The target is the transcriptional coactivator p15 (PC4) C-terminal domain-containing protein from unclassified Elusimicrobiota.

Target sequence, possibly a single domain: MADKVISTFNKNSREKVRVMFTNYQNRDLLDIRACVETDEGLAPTKKGLTISIELIPKLREALEKAEKEIPVKKEEPAPKE

Starting nanobody binder, numbered sequentially along its chain: QVQLVESGGGLVQSGDSLRLSCTASGRTSNIFFMGWYRQAPGKRRELVADISSFGIIEYADSVKGRFTISRDNTKDTVYLQMNSLKPEDTAVYYCNASTFPPFIDYWGKGTQVTVSS

Predicted starting complex, target first:
Amino acid sequence: MADKVISTFNKNSREKVRVMFTNYQNRDLLDIRACVETDEGLAPTKKGLTISIELIPKLREALEKAEKEIPVKKEEPAPKE
Amino acid sequence: QVQLVESGGGLVQSGDSLRLSCTASGRTSNIFFMGWYRQAPGKRRELVADISSFGIIEYADSVKGRFTISRDNTKDTVYLQMNSLKPEDTAVYYCNASTFPPFIDYWGKGTQVTVSS
Repeated sequence: MADKVISTFNKNSREKVRVMFTNYQNRDLLDIRACVETDEGLAPTKKGLTISIELIPKLREALEKAEKEIPVKKEEPAPKE
Repeated sequence: QVQLVESGGGLVQSGDSLRLSCTASGRTSNIFFMGWYRQAPGKRRELVADISSFGIIEYADSVKGRFTISRDNTKDTVYLQMNSLKPEDTAVYYCNASTFPPFIDYWGKGTQVTVSS
């Protein structure tokens, strides 16, 4: 699998999170990493995580559980129909 | 798959300068970060300076203004110019190289720097 950027989103005013696929020794990997914008493009930092793509479903499940633990305090102005 | 060889350590007096160098060999095409860490006896290894292939530099606060890191990508070599050395700079200095992608760290065997008062 060739290197492929999947998603990029702002982490803070200086950094973005970049999610990408890469390959190493015939293993397909997911890399999630803090990156900084430079004149030469988006540069990686040492802050990140690399896992096998086979673990993506487990990571997704863990993130779903984490999202459900986020406190929800908004009152919903739900229109009735 | 990456070997790192340091040179330039030694015994010097407080206030002196030293220049460390480190050359990477082997499968060096993916090296993105090169830098220096140090470890004094009884202490954890700490970052001294790091430089990316795009020229992004980080220094430990304790060495800012005294140490300068530079890199020659055509020779896979990183340098550390250490000025105004203090006894507290005494440590084994390790060369580090990190690939990306994926992120994998490699380490040299270290070179001793000793600063006497």

All structures and binding outcomes here are computed predictions, not assay measurements.

## Step 1

If we swap P to Y at position 102 and I to L at position 104, both in CDR3, does the binder hold the target any differently?

Yes, it is predicted to lose much of its hold. In the parent, the best design so far, P102 rests against target Y24 and L29, and I104 against Y24. The variant has no reliable placement. Losing proline's rigidity may reshape the loop, but neither substitution is tested alone.

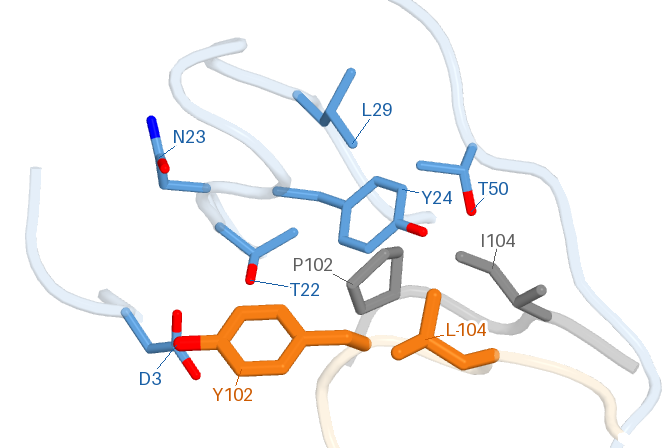
P to Y at position 102 and I to L at position 104 near target Y24 and L29, with old side chains gray, new ones orange and target residues blue. Each close-up shows one of several predicted models, with close polar atoms joined by dashes; the text follows the consensus of the predictions, so the two can differ.

## Step 2

Do F to Y at position 54 in CDR2, with N to D at position 96 and F to V at position 103 in CDR3, undermine what the parent does well?

No, they build on its predicted binding, and all three carry forward. Binder D96 turns a hydrogen bond with target K46 into a salt bridge. The ring at 54 moves from target A43 to P44, while V103 keeps target K46 but leaves R33. Binder D105 also pairs with K46 as D50 lets go, and P102 gains target T50. The new charge pairing plausibly helps, though no single substitution can take the credit.

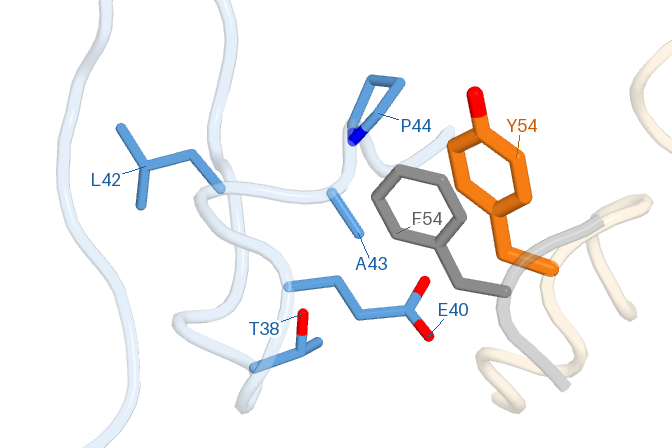
F to Y at position 54 near target A43 and P44.

## Step 3

Could D to I at position 50 in CDR2 and F to D at position 100 in CDR3 weaken the interaction?

Yes, they are expected to weaken it greatly. Parent D50 only grazes target K46, whereas F100 lies against target D31, R33 and P44. No dependable pose emerges. Aspartate may cost the ring's packing and repel D31, although position 50 could contribute.

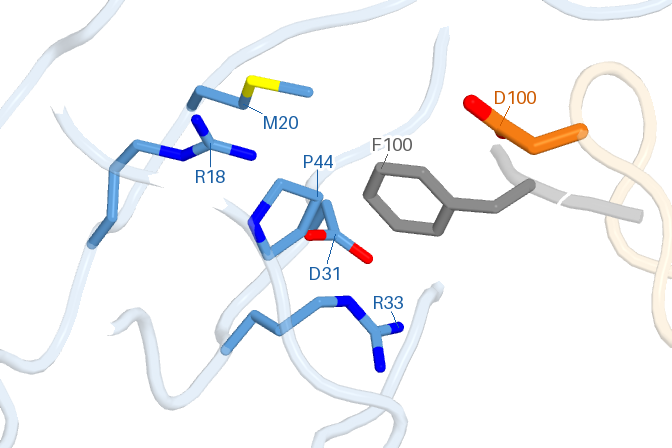
F to D at position 100, overlaid on the parent's pose, near target D31, R33 and P44.

## Step 4

Does the binder lose or gain affinity with S to N at position 98, F to L at position 100 and P to V at position 101, all in CDR3?

It loses a great deal of predicted affinity. Parent S98 hydrogen-bonds to target K46, F100 covers target D31, R33 and P44, and P101 meets target T22. With all three changed and the new pose uncertain, the blame cannot be divided.

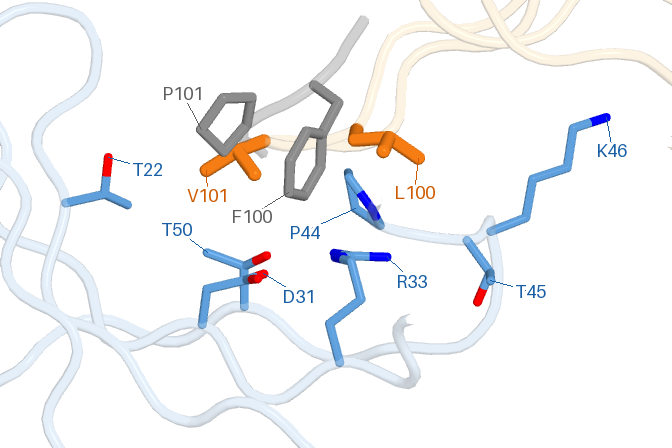
F to L at position 100 and P to V at position 101 near target T22, R33 and P44.

## Step 5

Is F to Q at position 33, in CDR1, a help, a hindrance or neither?

Neither, really, in the prediction, so the parent stays. Binder F33 touches target P44, T45 and K46, and glutamine keeps only K46. However, binder F32 picks up T45 and K46, and Y54 reaches target T38, which may compensate for the missing ring.

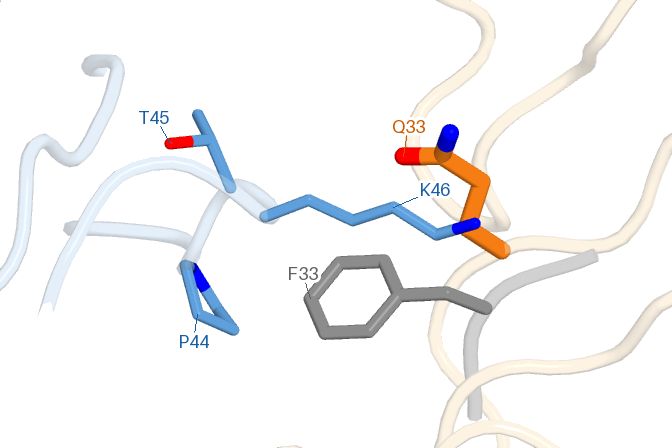
F to Q at position 33 near target P44, T45 and K46.

## Step 6

What does S to K at position 98, in CDR3, do to affinity?

It raises predicted affinity, and this variant becomes the parent. Serine's hydrogen bond to target K46 gives way to packing, which lysine's long hydrocarbon stem may allow despite the like charges. Binder D50 regains its salt bridge to K46 as D96 loses its own. Binder F32 gains target T45 and Y54 gains target T38, while F33 leaves target P44 and T45. The benefit may lie in this wider rearrangement.

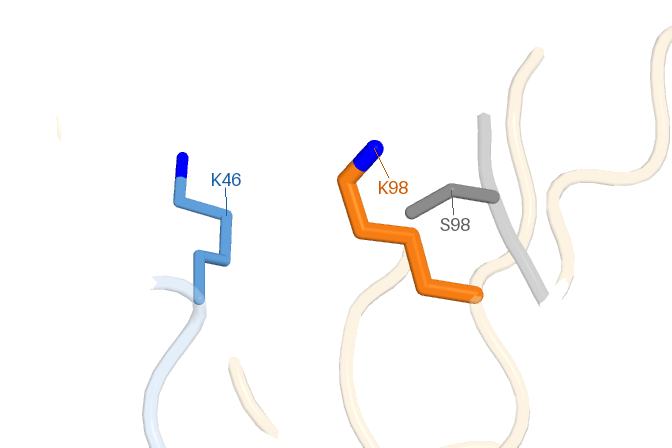
S to K at position 98 beside target K46.

## Step 7

If we swap P to L at position 101, in CDR3, does the binder hold on any differently?

Yes, its modelled hold drops sharply. Parent P101 sits against M20 and T22 on a target strand, and the variant cannot be placed with confidence. Leucine is also nonpolar, so proline's compact shape or backbone constraint probably matters.

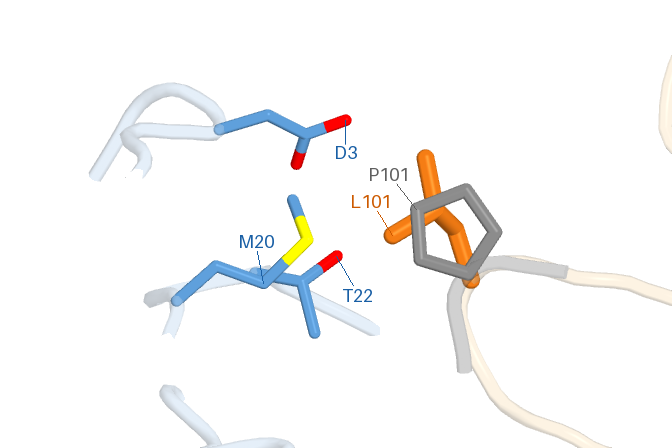
P to L at position 101 near target M20 and T22.

## Step 8

Does F to L at position 100, alone, undermine what the parent does well?

Yes, it severely undermines predicted binding. Binder F100 spans target M20, D31, R33 and P44, while leucine yields no trustworthy pose. Hydrophobicity alone seems insufficient: a broad, flat ring may fit better against arginine and proline than a branched chain does.

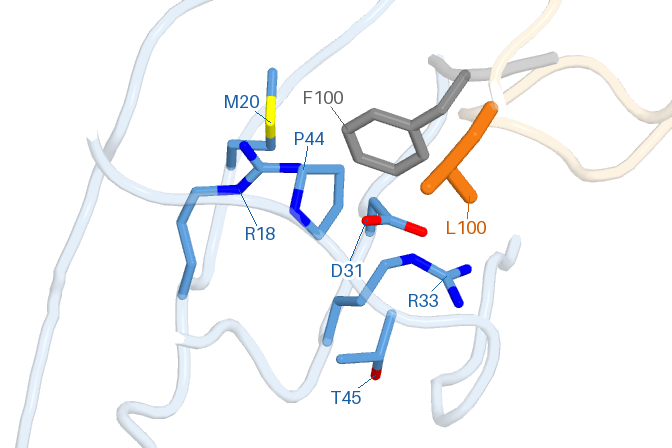
F to L at position 100 near target M20, D31, R33 and P44.

## Step 9

Could F to Y at position 32 in CDR1 and E to Y at position 58 in CDR2 weaken the interaction?

Yes, the computed interaction is far weaker, with no settled pose. Parent F32 lies along target P44, T45 and K46, and E58 forms a salt bridge with K46. An added hydroxyl may fit poorly at 32, and tyrosine at 58 removes the charge. Either could matter.

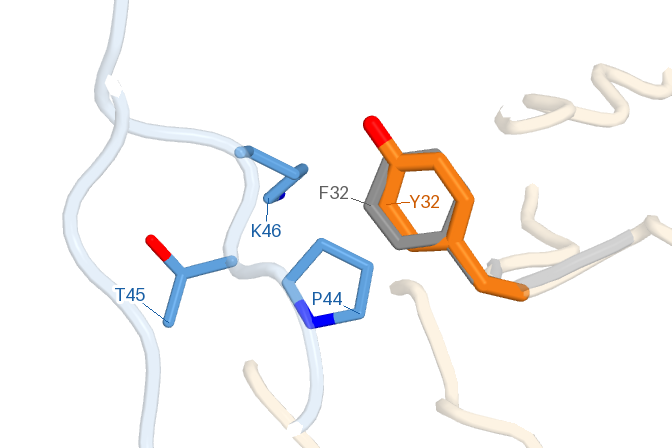
F to Y at position 32, overlaid on the parent's pose, near target P44, T45 and K46.

## Step 10

Is affinity lost or gained with E to F at position 58 and F to H at position 100?

Predicted affinity is lost, so the parent stays. Binder F58 gives up the salt bridge to target K46 and finds no lasting contact. Binder H100 packs against target R33 and P44 and hydrogen-bonds to D31 and R33, but loses M20. Its flat ring may be why a pose survives, yet the new bonds apparently cannot offset the combined losses.

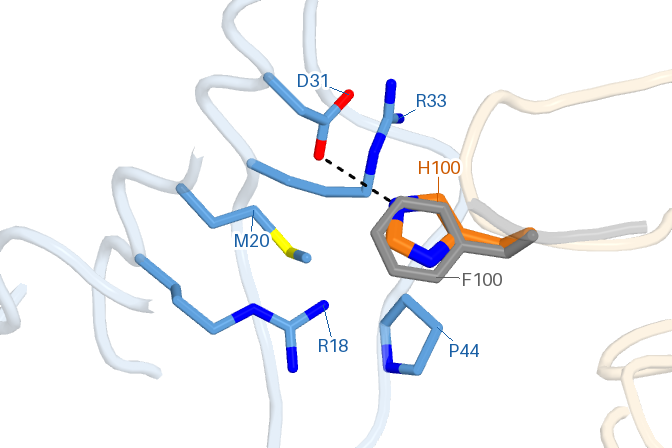
F to H at position 100 near target M20, D31, R33 and P44.

## Step 11

What is the verdict on F to L at position 32, F to L at position 100 and P to V at position 102: help, hindrance or neither?

A large predicted hindrance, leaving the placement unresolved. Parent F32 lines the target's P44 to K46 stretch, and P102 touches target T22, Y24 and L29. Leucine at 100 is damaging alone in step 8, so this says little about the other two substitutions.

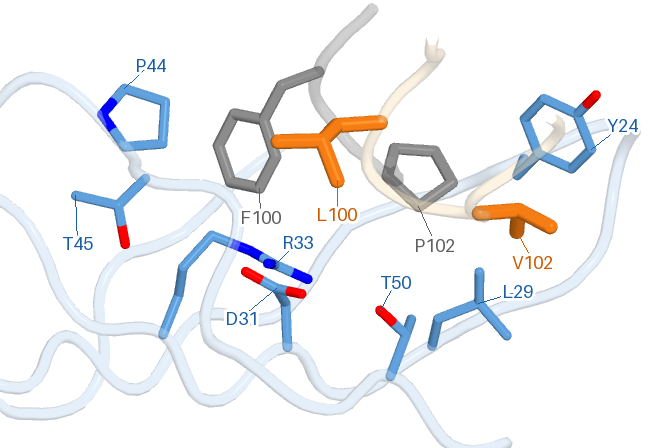
F to L at position 100 and P to V at position 102 near target Y24, L29 and R33.

## Step 12

What do F to L at position 32, D to K at position 50 and V to N at position 103 do to affinity?

They lower expected affinity steeply, and no clear pose remains. Parent D50 pairs with target K46, F32 packs against it, and V103 only brushes target R33. Reversing the charge beside K46 could cause repulsion, though that substitution is not isolated.

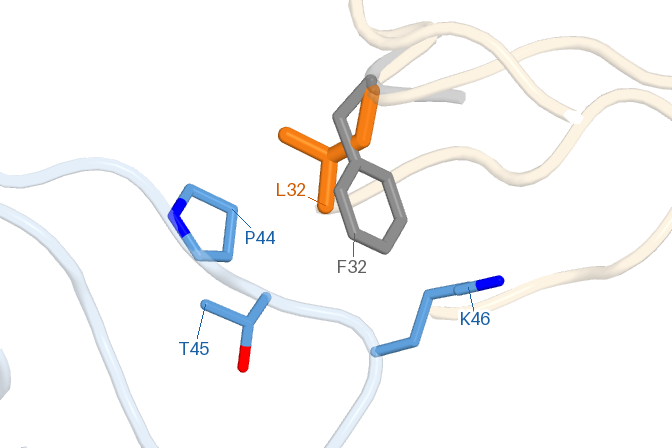
F to L at position 32, overlaid on the parent's pose, near target P44, T45 and K46.

## Step 13

With P to H at position 101, does the binder hold the target any differently?

Yes, it is predicted to hold far less well. Proline's fit against target M20 and T22 gives way to an uncertain pose. Polar histidine fares as poorly as nonpolar leucine, again suggesting that size or loop geometry governs this position.

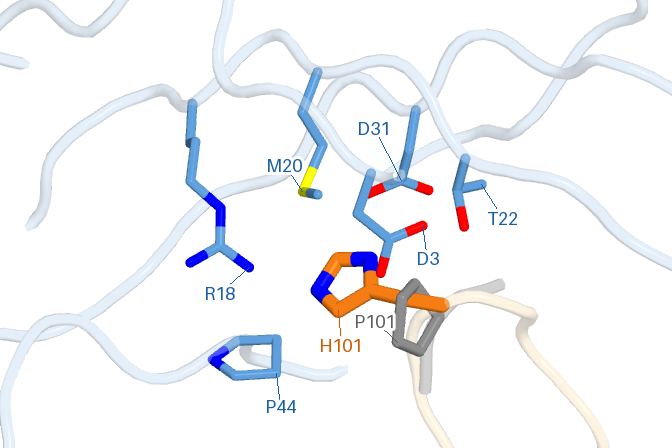
P to H at position 101 near target M20 and T22.

## Step 14

Do E to F at position 58, K to V at position 98 and F to V at position 100 undermine the parent's strengths?

Yes, modelled binding suffers badly, with no reliable pose. Parent E58 and K98 both engage target K46, and valine is probably too short to span target M20 to P44 as F100 does. Step 10 keeps a pose with the same substitution at 58, which points toward one or both valines.

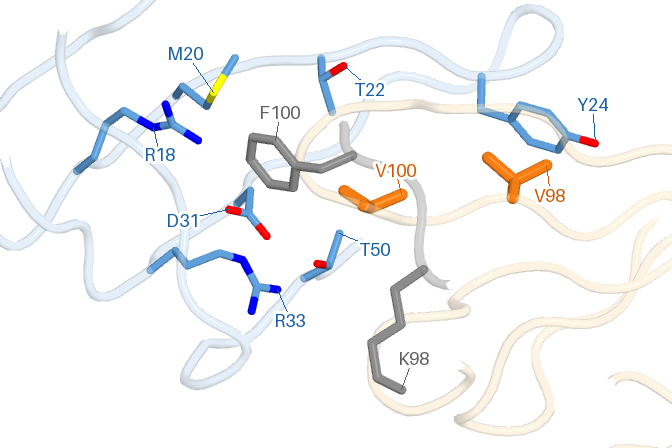
F to V at position 100 and K to V at position 98, with target M20, D31 and R33.

## Step 15

Could I to Y at position 56, P to N at position 101 and P to L at position 102 weaken the interaction?

Yes, greatly, according to the prediction, which finds no convincing placement. Parent I56, in CDR2, makes no consistent contact, but the CDR3 prolines together cover target M20, T22, Y24 and L29. Removing both may loosen the loop, though an effect from 56 cannot be excluded.

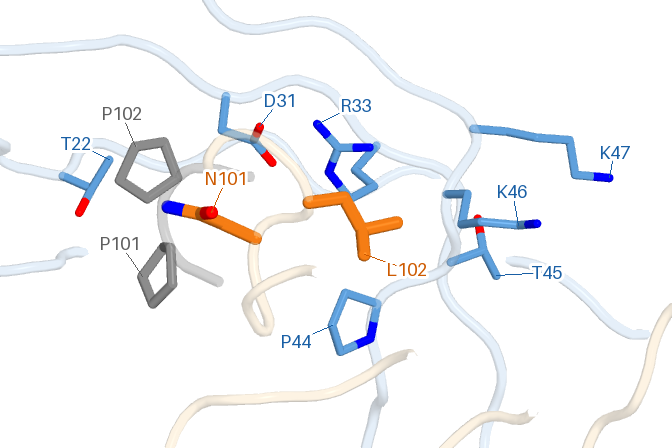
P to L at position 102 and P to N at position 101, overlaid on the parent's pose, with target T22, R33 and K46.

## Step 16

Does F to Q at position 100 lose or gain affinity relative to the parent?

It loses heavily in computed affinity. The ring's contacts with target M20, D31, R33 and P44 give way to an undetermined pose. Glutamine could offer hydrogen bonds as histidine does, so its lack of an aromatic face is a likely shortcoming.

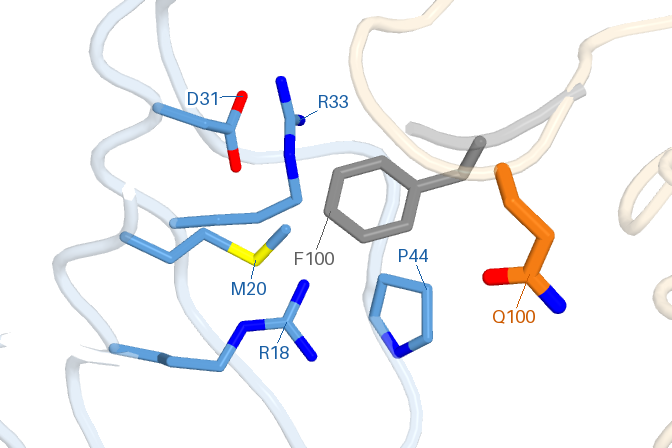
F to Q at position 100 near target M20, D31, R33 and P44.

## Step 17

Are F to Q at position 33 in CDR1 and Y to V at position 54 in CDR2 a help, a hindrance or neither?

A help to predicted binding, and both are kept. Parent F33 presses on target K46, and Y54 on target T38 and A43. Their replacements only skim those residues, while binder V103 now settles against target R33. These contacts do not readily explain the gain. Glutamine at 33 is neutral in step 5, but in a different parent, so valine cannot take sole credit.

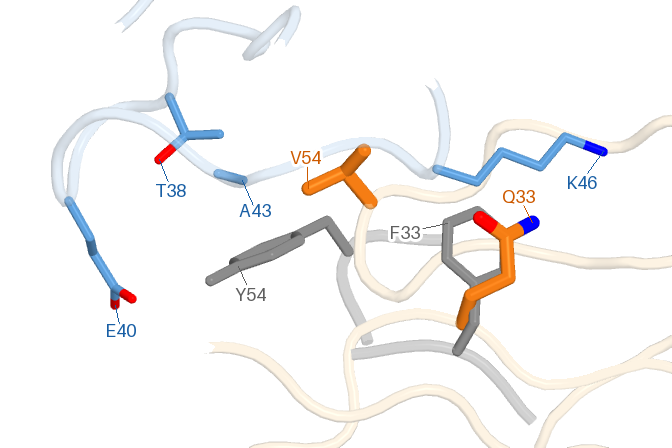
Y to V at position 54 and F to Q at position 33 near target T38, A43 and K46.

## What this target wants

The best design overall comes from step 17: QVQLVESGGGLVQSGDSLRLSCTASGRTSNIFQMGWYRQAPGKRRELVADISSVGIIEYADSVKGRFTISRDNTKDTVYLQMNSLKPEDTAVYYCDAKTFPPVIDYWGKGTQVTVSS

It carries F to Q at position 33, F to V at position 54, N to D at position 96, S to K at position 98 and F to V at position 103. Its predicted binding is far better than the starting design's, with moderate confidence in the modelled interface.

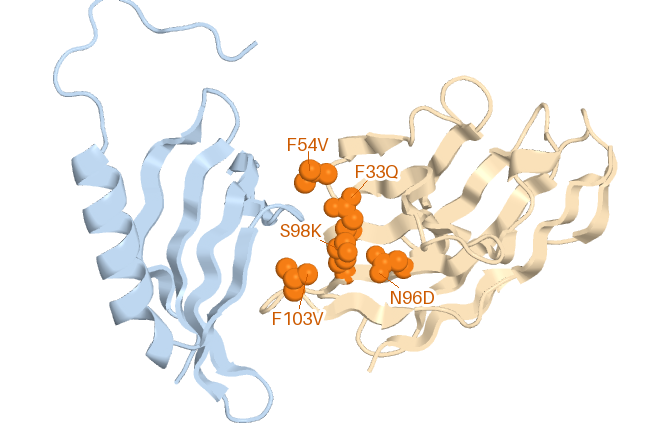
The whole final complex, with the target pale blue, the binder pale orange and side chains that differ from the start as orange spheres.

The predictions favor a CDR3 that lays phenylalanine at 100 across target M20, D31, R33 and P44, followed by proline at 101 against target M20 and T22. Single substitutions support both choices. Binder P102, V103 and I104 extend this nonpolar packing over the target's strands, although they are only tested in combinations.

Around target K46, which sits in a loop, the predictions favor acidic side chains at binder positions 50 and 58, with packing from F32 and K98. Of these, only K98 is tested alone. Binder positions 33 and 54 need no aromatic ring and accept glutamine and valine.

The changes to avoid, on these predictions, are replacing binder F100 or P101 and, less certainly, disturbing F32 or P102 or removing the negative charges that pair with target K46.